# Designing a minibinder against a DUF4312 family protein

The target was a DUF4312 family protein from Bacillaceae.

Target sequence: MNKKITDYIYVHGKGSSKKKAVSQALAKIQSEVMRKYHDHMIIRVEPLDVEISNSEEEKYIEKFLFFFFKREKINVSVELKITVSLFLLELCRENRGGWNV

Starting binder sequence: DIERARRAIIGILEGYDSPEARRNASALRSMPTLILEFLAELASEAAEAESEEERNRRVMDAYNEAVEAIGGFYSKRDILIIILLLVKLAKNN

Predicted structure:
Amino acid sequence: MNKKITDYIYVHGKGSSKKKAVSQALAKIQSEVMRKYHDHMIIRVEPLDVEISNSEEEKYIEKFLFFFFKREKINVSVELKITVSLFLLELCRENRGGWNV
Amino acid sequence: DIERARRAIIGILEGYDSPEARRNASALRSMPTLILEFLAELASEAAEAESEEERNRRVMDAYNEAVEAIGGFYSKRDILIIILLLVKLAKNN
């Protein structure tokens, strides 16, 4: 039976900039939906909204050539909350437990 | 302003009499703000190029990065067109 639901998916990403951290996180959405709904066939995943639910930056000083040069570096970690519309088909319920062979 | 850029690109796309431009505009209308900001940042980096050759290279890099991140939700063609239009807007500013 086909059904359409709305759900929240959380993904994490990290990188040397906010853009890189967001990019890494966005790339994980499909696999996270597949993991959460592994007992369904996923017909369509539509992103309705994306927001940063948590963001952390760590700034540190990289020193080289003794103390003549300093460079500020950043580690960024983000958590994205993705609102998705999912079109699903239930697959395996009727074949589990031997009640419908 | 990201929403001003969204409206500008949609206006450009709706000026064409093309089913493909209409699909691209529809995708852009429903695109979450954070995703469009991500694309705009990639496009801004490409618009900073000092030569056409370097800009073309940066556009392809932006396209490849975007496809990896959001290619599951948007067609490659829509992604490329939006990036190119965002670069054009950034250059005009």

All structures and binding outcomes described here were predicted by computer, and none was measured.

## Helix 3 and its surroundings

The first mutant carried L34S, E41D and G71D, and computed binding fell far below that of the starting design. On binder helix 3, Leu34 had rested against target Val50, Glu51 and Ile52, and Glu41 against target Lys19. Binder Gly71 lay in a loop without a regular partner. The mutant could not be placed reliably on the target. Serine probably covered the nonpolar strand residues poorly, although either aspartate could also have contributed. The starting sequence remained the working design.

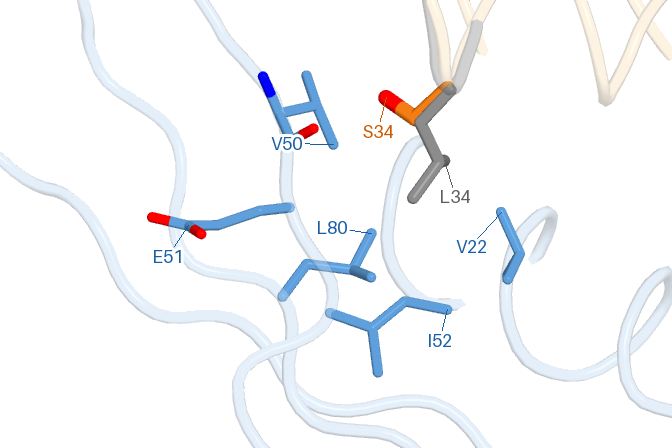
L34S overlaid on the starting pose near target Val50, Glu51 and Ile52, with the old side chain gray, the new one orange and target residues blue. The close-ups each come from a single predicted structure, whose polar contacts are dashed; the text follows the consensus of the predictions, so the two can differ.

The next mutant, E48A with E68I, was predicted to bind more tightly. Binder position 48, on helix 3, made no lasting target contact in either form, and position 68, on helix 4, only grazed target Ala27 before and after. The contacts thus left the gain unexplained, though removing two negative charges may have mattered. Both mutations entered the working design.

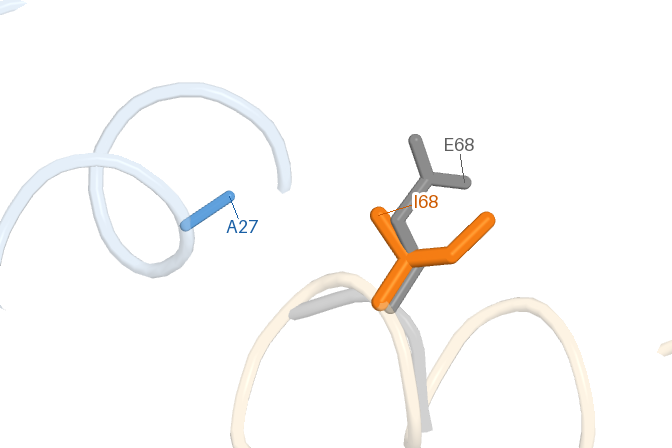
E68I beside target Ala27.

Adding L42D and F73V raised computed binding. On helix 3, binder Leu42 had simply leaned on target Lys19, whereas Asp42 formed a salt bridge with it. In the loop after helix 4, the smaller Val73 kept the contacts of Phe73 with target Ile29, Val45 and Pro47. Meanwhile, binder Glu45 gave up its own bridge to Lys19, and binder Phe38 and Ala69 lost their packing against target Leu26. Better placed charge or an easier fit for valine may have outweighed these losses. Both mutations were kept.

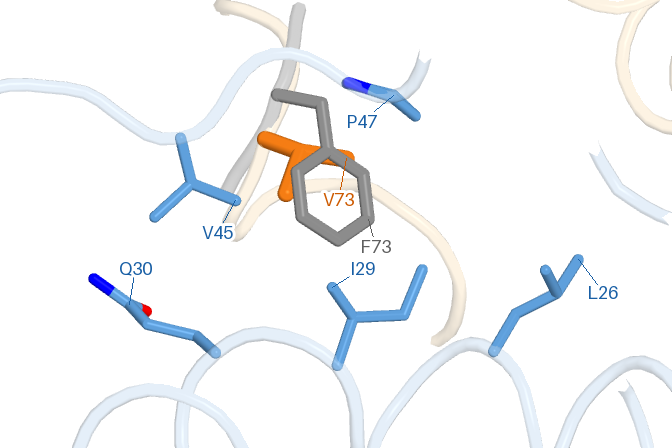
F73V among target Leu26, Ile29, Val45 and Pro47.

## Helix 4 and the loop beyond it

The pair L34V and A69L brought a large predicted loss and was discarded. Binder Leu34 had covered target Val50 and Ile52. Binder Ala69, on helix 4, had sat against target Ser23 and shared a backbone hydrogen bond with target Ala27. No dependable complex emerged for the mutant. Backbones that approach so closely leave little room, so leucine may have crowded position 69, while valine may have been too short at position 34.

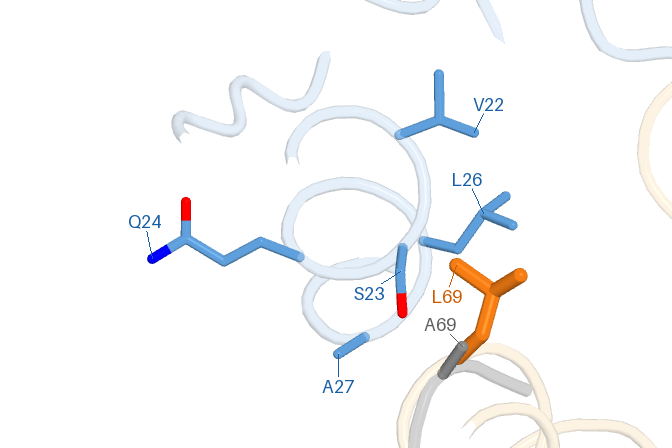
A69L overlaid on the working pose near target Ser23, Leu26 and Ala27.

With E50P and A69F, computed binding dropped steeply, and neither was retained. The binder's position became uncertain. Phenylalanine, like leucine, may have been too bulky for the space beside target Ser23 and Ala27. Binder Glu50 had no regular target contact, but proline could have distorted its loop.

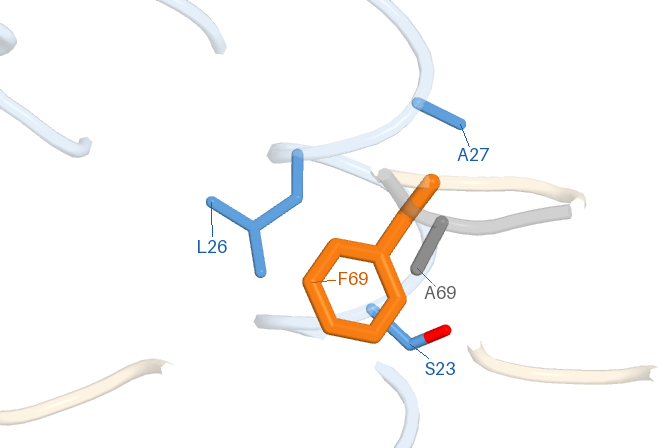
A69F overlaid on the working pose near target Ser23, Leu26 and Ala27.

The helix 4 mutations E65P and I68V were predicted to diminish binding and were set aside. Binder Glu65 had brushed target Lys19 and Ser23, whereas Pro65 reached only Ser23. Binder Val68 kept the faint contact with target Ala27. Because proline lacks the amide hydrogen needed for a helical hydrogen bond, a disturbed helix was a plausible cause.

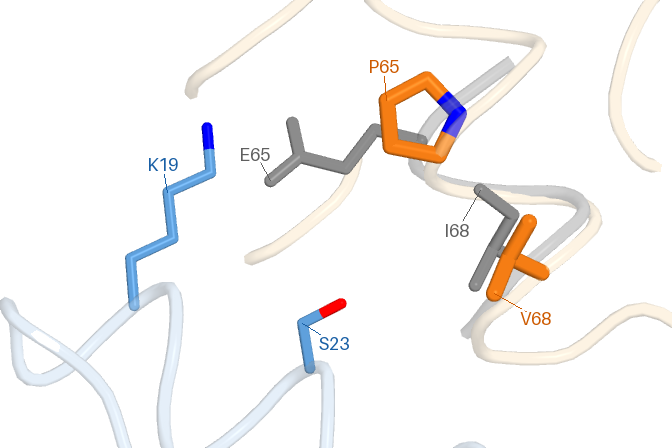
E65P and I68V with target Lys19 and Ser23.

A mutant combining E65L and Y74T was predicted to bind far more weakly, so the working design stood. Binder Glu65 had only skimmed the target helix, but Tyr74, in the loop after helix 4, had lain against target Pro47. No credible bound structure was obtained. Aromatic rings pair well with proline, and threonine may have been a poor substitute, although its effect was not separated from that of E65L.

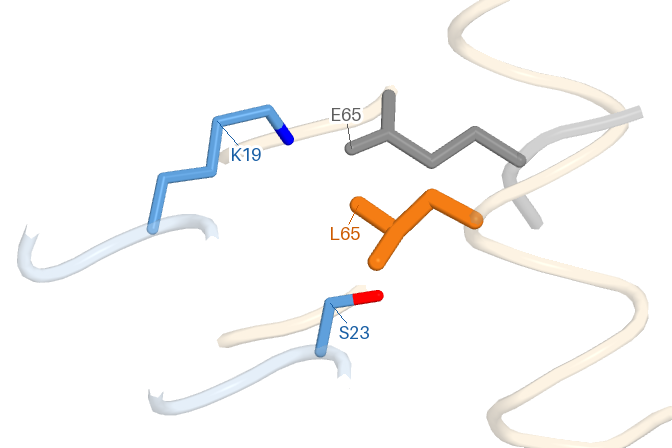
E65L overlaid on the working pose near target Lys19 and Ser23.

## Along the target's strands

Three mutations on helix 3, L34M, I35T and D42T, were together computed to be strongly unfavorable and were dropped. Binder Leu34 had met target Val50 and Ile52, binder Ile35 had nestled among target Leu26, Pro47 and Val50, and binder Asp42 had paired with target Lys19. The new contacts could not be assigned. Likely costs included a hydroxyl in a nonpolar patch at position 35 and a missing charge at position 42.

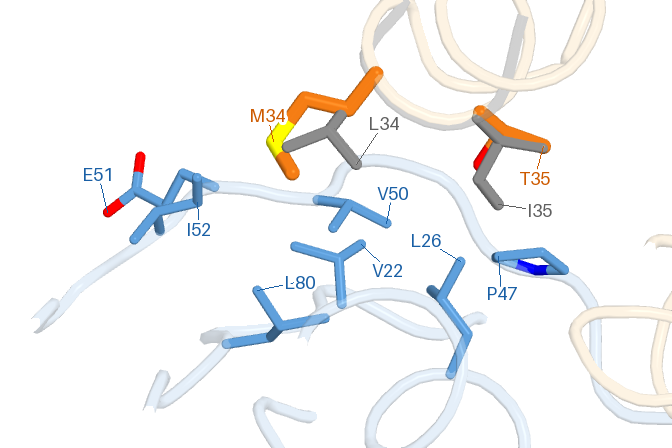
I35T and L34M overlaid on the working pose near target Leu26, Pro47, Val50 and Ile52.

Introducing S30V and Y74H sent computed binding sharply down, and neither was adopted. Binder Ser30, on helix 2, had formed a hydrogen bond with target Glu46, which a valine side chain cannot do. At position 74, histidine offered target Pro47 a smaller, more polar ring. Either could have mattered, but the modelled complex was too uncertain to distinguish them.

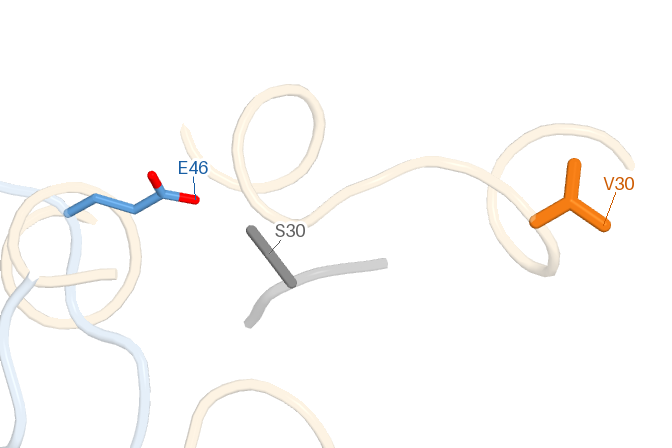
S30V overlaid on the working pose beside target Glu46.

The combination of L34V, F38Y and A69L gave a large predicted loss and was rejected. Binder Phe38, on helix 3, had lain across target Lys19 and Ser23, and the mutant had no well-defined placement. Since L34V and A69L had already fared similarly without F38Y, the result showed only that the added hydroxyl did not rescue them.

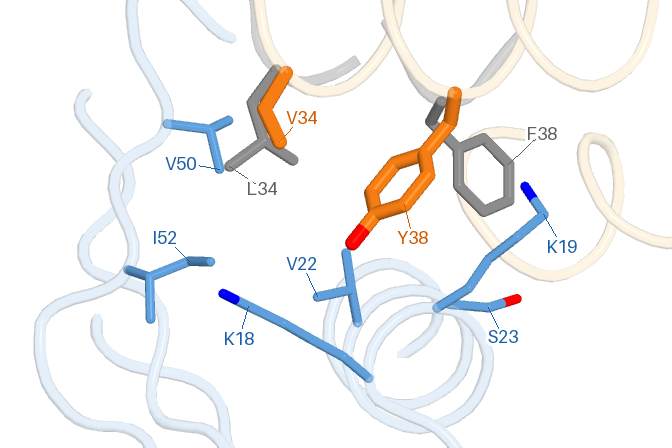
L34V and F38Y overlaid on the working pose near target Lys19, Ser23, Val50 and Ile52.

## The rim and the supporting scaffold

The mutations Y16E and I83L produced a predicted gain and were carried forward. Binder position 16 lay in a loop and position 83 on helix 5, and neither engaged the target consistently before or after. Direct contacts offered no explanation, so an effect on the binder's fold or overall charge could only be conjectured.

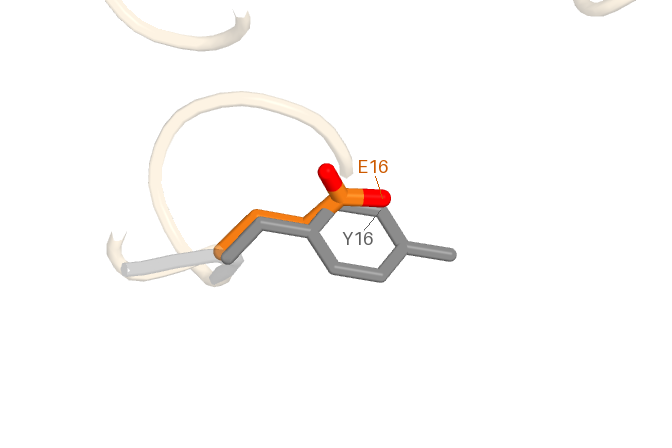
Y16E, with no target residue close enough to be drawn.

Together, S30G, I70L and G72S were predicted to boost binding. In the loop after helix 4, binder Gly72 had only grazed target Gln30, whereas Ser72 settled against it. On helix 4, Leu70 preserved the contact of Ile70 with target Leu26, and binder Phe38 regained its own packing there. Binder Ser30 had by now been touching target Glu46, Pro47 and Leu48 only lightly, and Gly30 brushed Pro47 alone. A closer fit along the target helix may have accounted for the gain. All three mutations joined the working design.

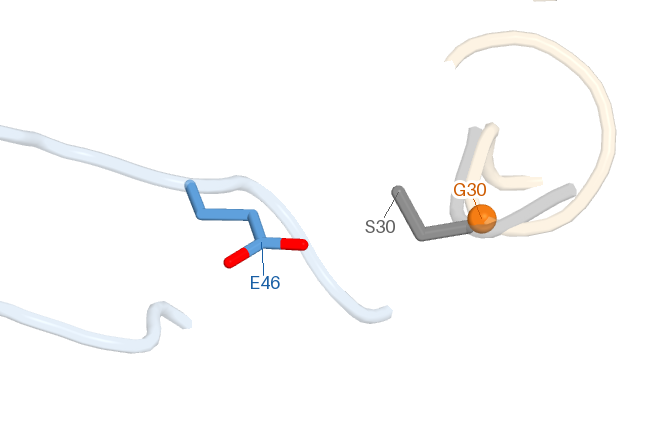
S30G beside target Glu46.

Computed binding went down with I12L, R29K and A62S, which were not kept. These binder positions lay on helices 1, 2 and 4, respectively, and none had a persistent target contact in either form. Any cause was presumably indirect, such as altered packing between the binder's helices.

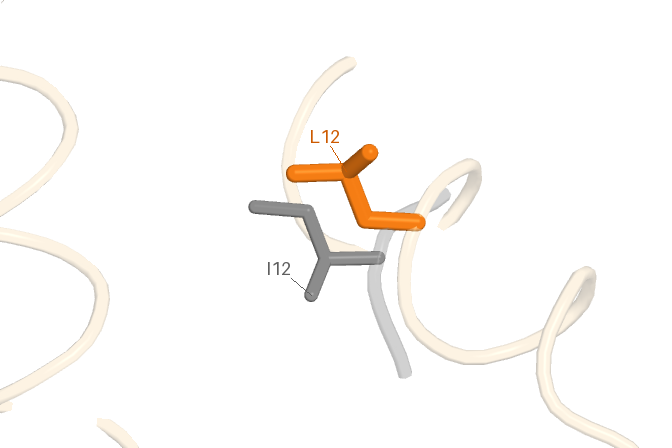
I12L, with no target residue within drawing distance.

The mutant bearing P32L, L34R and E41Y showed a severe predicted loss and was abandoned. Binder Pro32, in the loop before helix 3, had fitted along target Pro47, Leu48, Asp49 and Val50. Binder Leu34 had continued that cover over Val50 and Ile52, and binder Glu41 had flanked target Lys19. No trustworthy arrangement was found afterward. A looser loop, a charge against nonpolar residues and a bulky ring beside the lysine were all possible causes.

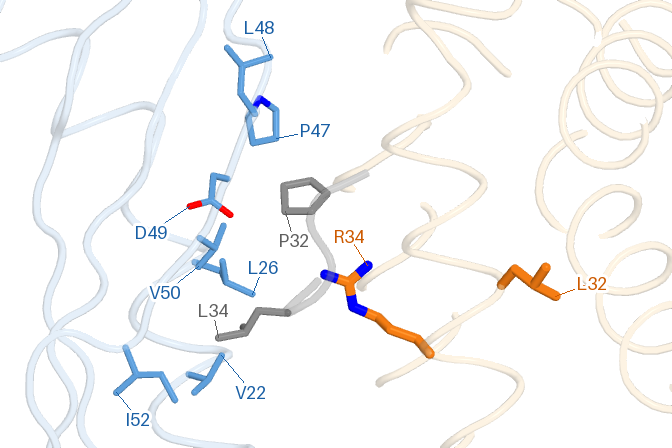
P32L and L34R overlaid on the working pose near target Pro47, Leu48, Asp49, Val50 and Ile52.

When I12L and A62S were tried without R29K, the mutant was predicted to bind more weakly than the working design, which was retained. Again, neither binder position held a target contact that could explain the result. The comparison did show that R29K was not needed for a loss.

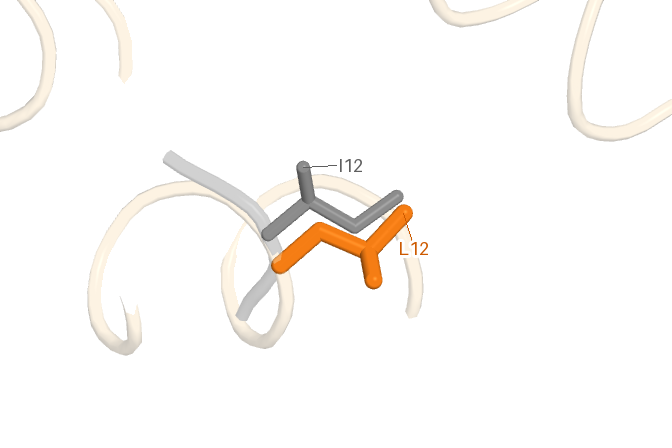
I12L in close-up, with no target residue near enough to appear.

Pairing S26R with S51G left computed binding essentially unchanged, and the pair was not taken up. Binder position 26, on helix 2, and position 51, in the loop before helix 4, had no regular target partners before or after, which was consistent with a neutral result.

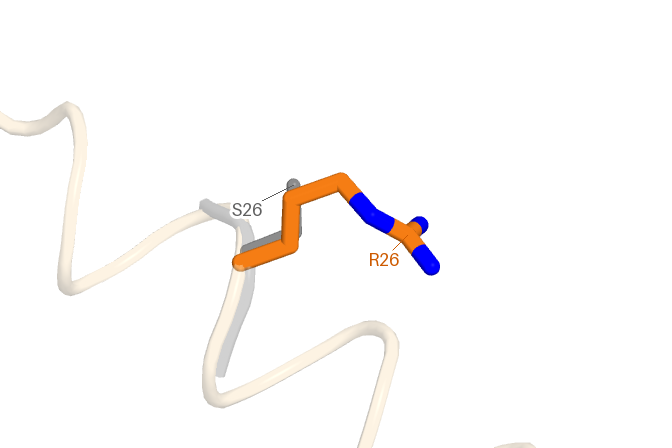
S26R, with no target residue close enough to be shown.

Pairing S51G with R55D instead lowered computed binding greatly, and the working design stayed as it was. Neither binder Ser51 nor Arg55, on helix 4, had been in sustained contact with the target, yet the mutant could not be positioned with confidence. Because S51G had been tolerated alongside S26R, suspicion fell on R55D, whose charge reversal might have upset interactions within the binder. It was never tested alone.

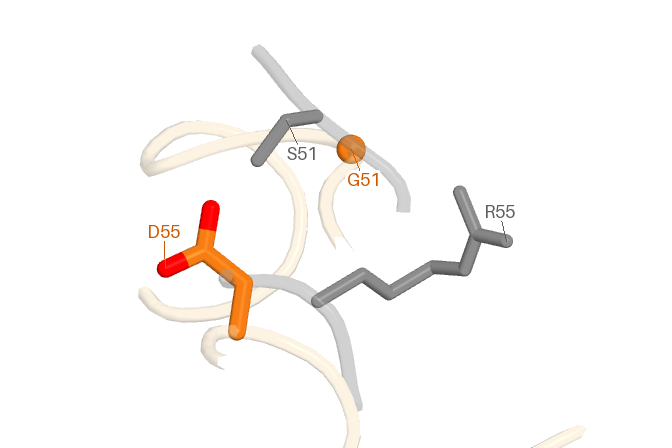
R55D and S51G overlaid on the working pose, with no target residue near enough to draw.

## Helix 3 and target Lys19

The mutations L34M and D42Q were computed to be highly unfavorable and were left out. Binder Met34 kept the contacts of leucine with target Val50 and Ile52 and also reached target Glu51 and Leu80. Binder Gln42 still lay against target Lys19 but, being neutral, could not form the salt bridge. Binder Glu45 resumed its bridge to that lysine, while binder Phe38 lost a backbone hydrogen bond to it. The wider reach of methionine apparently did not offset this rearrangement, or was itself a poor fit. More contacts did not guarantee tighter predicted binding.

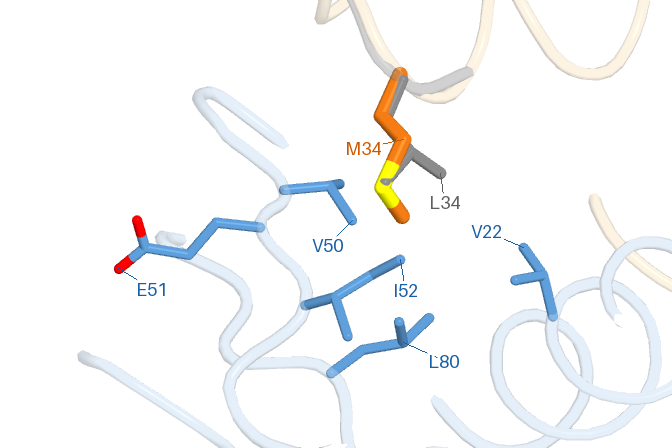
L34M among target Val50, Glu51, Ile52 and Leu80.

With F38L, E41P and Y74I, the binder was predicted to bind much more weakly, and none was retained. Binder Phe38 had spanned target Lys19, Ser23 and Leu26, binder Glu41 had adjoined Lys19, and binder Tyr74 had covered target Pro47. The mutant's bound structure remained unresolved. Losing two aromatic rings may have thinned the packing, and proline may have bent helix 3.

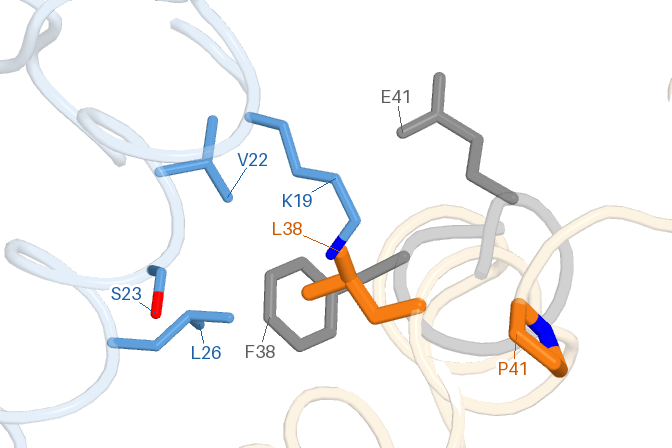
F38L and E41P overlaid on the working pose near target Lys19, Val22, Ser23 and Leu26.

## The interface as a whole

The best design overall carried Y16E, S30G, L42D, E48A, E68I, I70L, G72S, F73V and I83L. It was predicted to bind far more tightly than the starting binder, and its interface was modelled with confidence.

Final binder sequence: DIERARRAIIGILEGEDSPEARRNASALRGMPTLILEFLAEDASEAAAAESEEERNRRVMDAYNEAVIALGSVYSKRDILIILLLLVKLAKNN

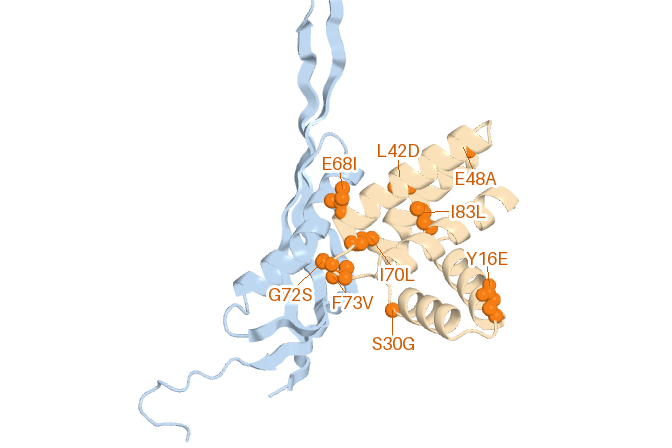
The whole final complex, with the target pale blue, the binder pale orange and the side chains that differ from the start as orange spheres.

Because mutations were always made in groups, the preferences at single positions remained inferences. Along the target's strands, from Val45 to Ile52, the predictions favored largely nonpolar cover from binder Pro32, Leu34, Ile35 and Val73, with the aromatic ring of Tyr74 against target Pro47. Along the target's helix, they favored binder Phe38 and an aliphatic residue at position 70 against target Leu26, a small Ala69 where the backbones met, and Ser72 beside target Gln30. Target Lys19 was best served by a negative charge at binder position 42, with Glu41 alongside.

The predictions disfavored every mutant that replaced binder Leu34 or Tyr74, enlarged Ala69, neutralized Asp42 or put proline into helix 3 or 4. Mutations away from the interface also moved computed binding in both directions. Overall, the predictions favored snug nonpolar packing and a well-placed carboxylate, presented on undisturbed helices.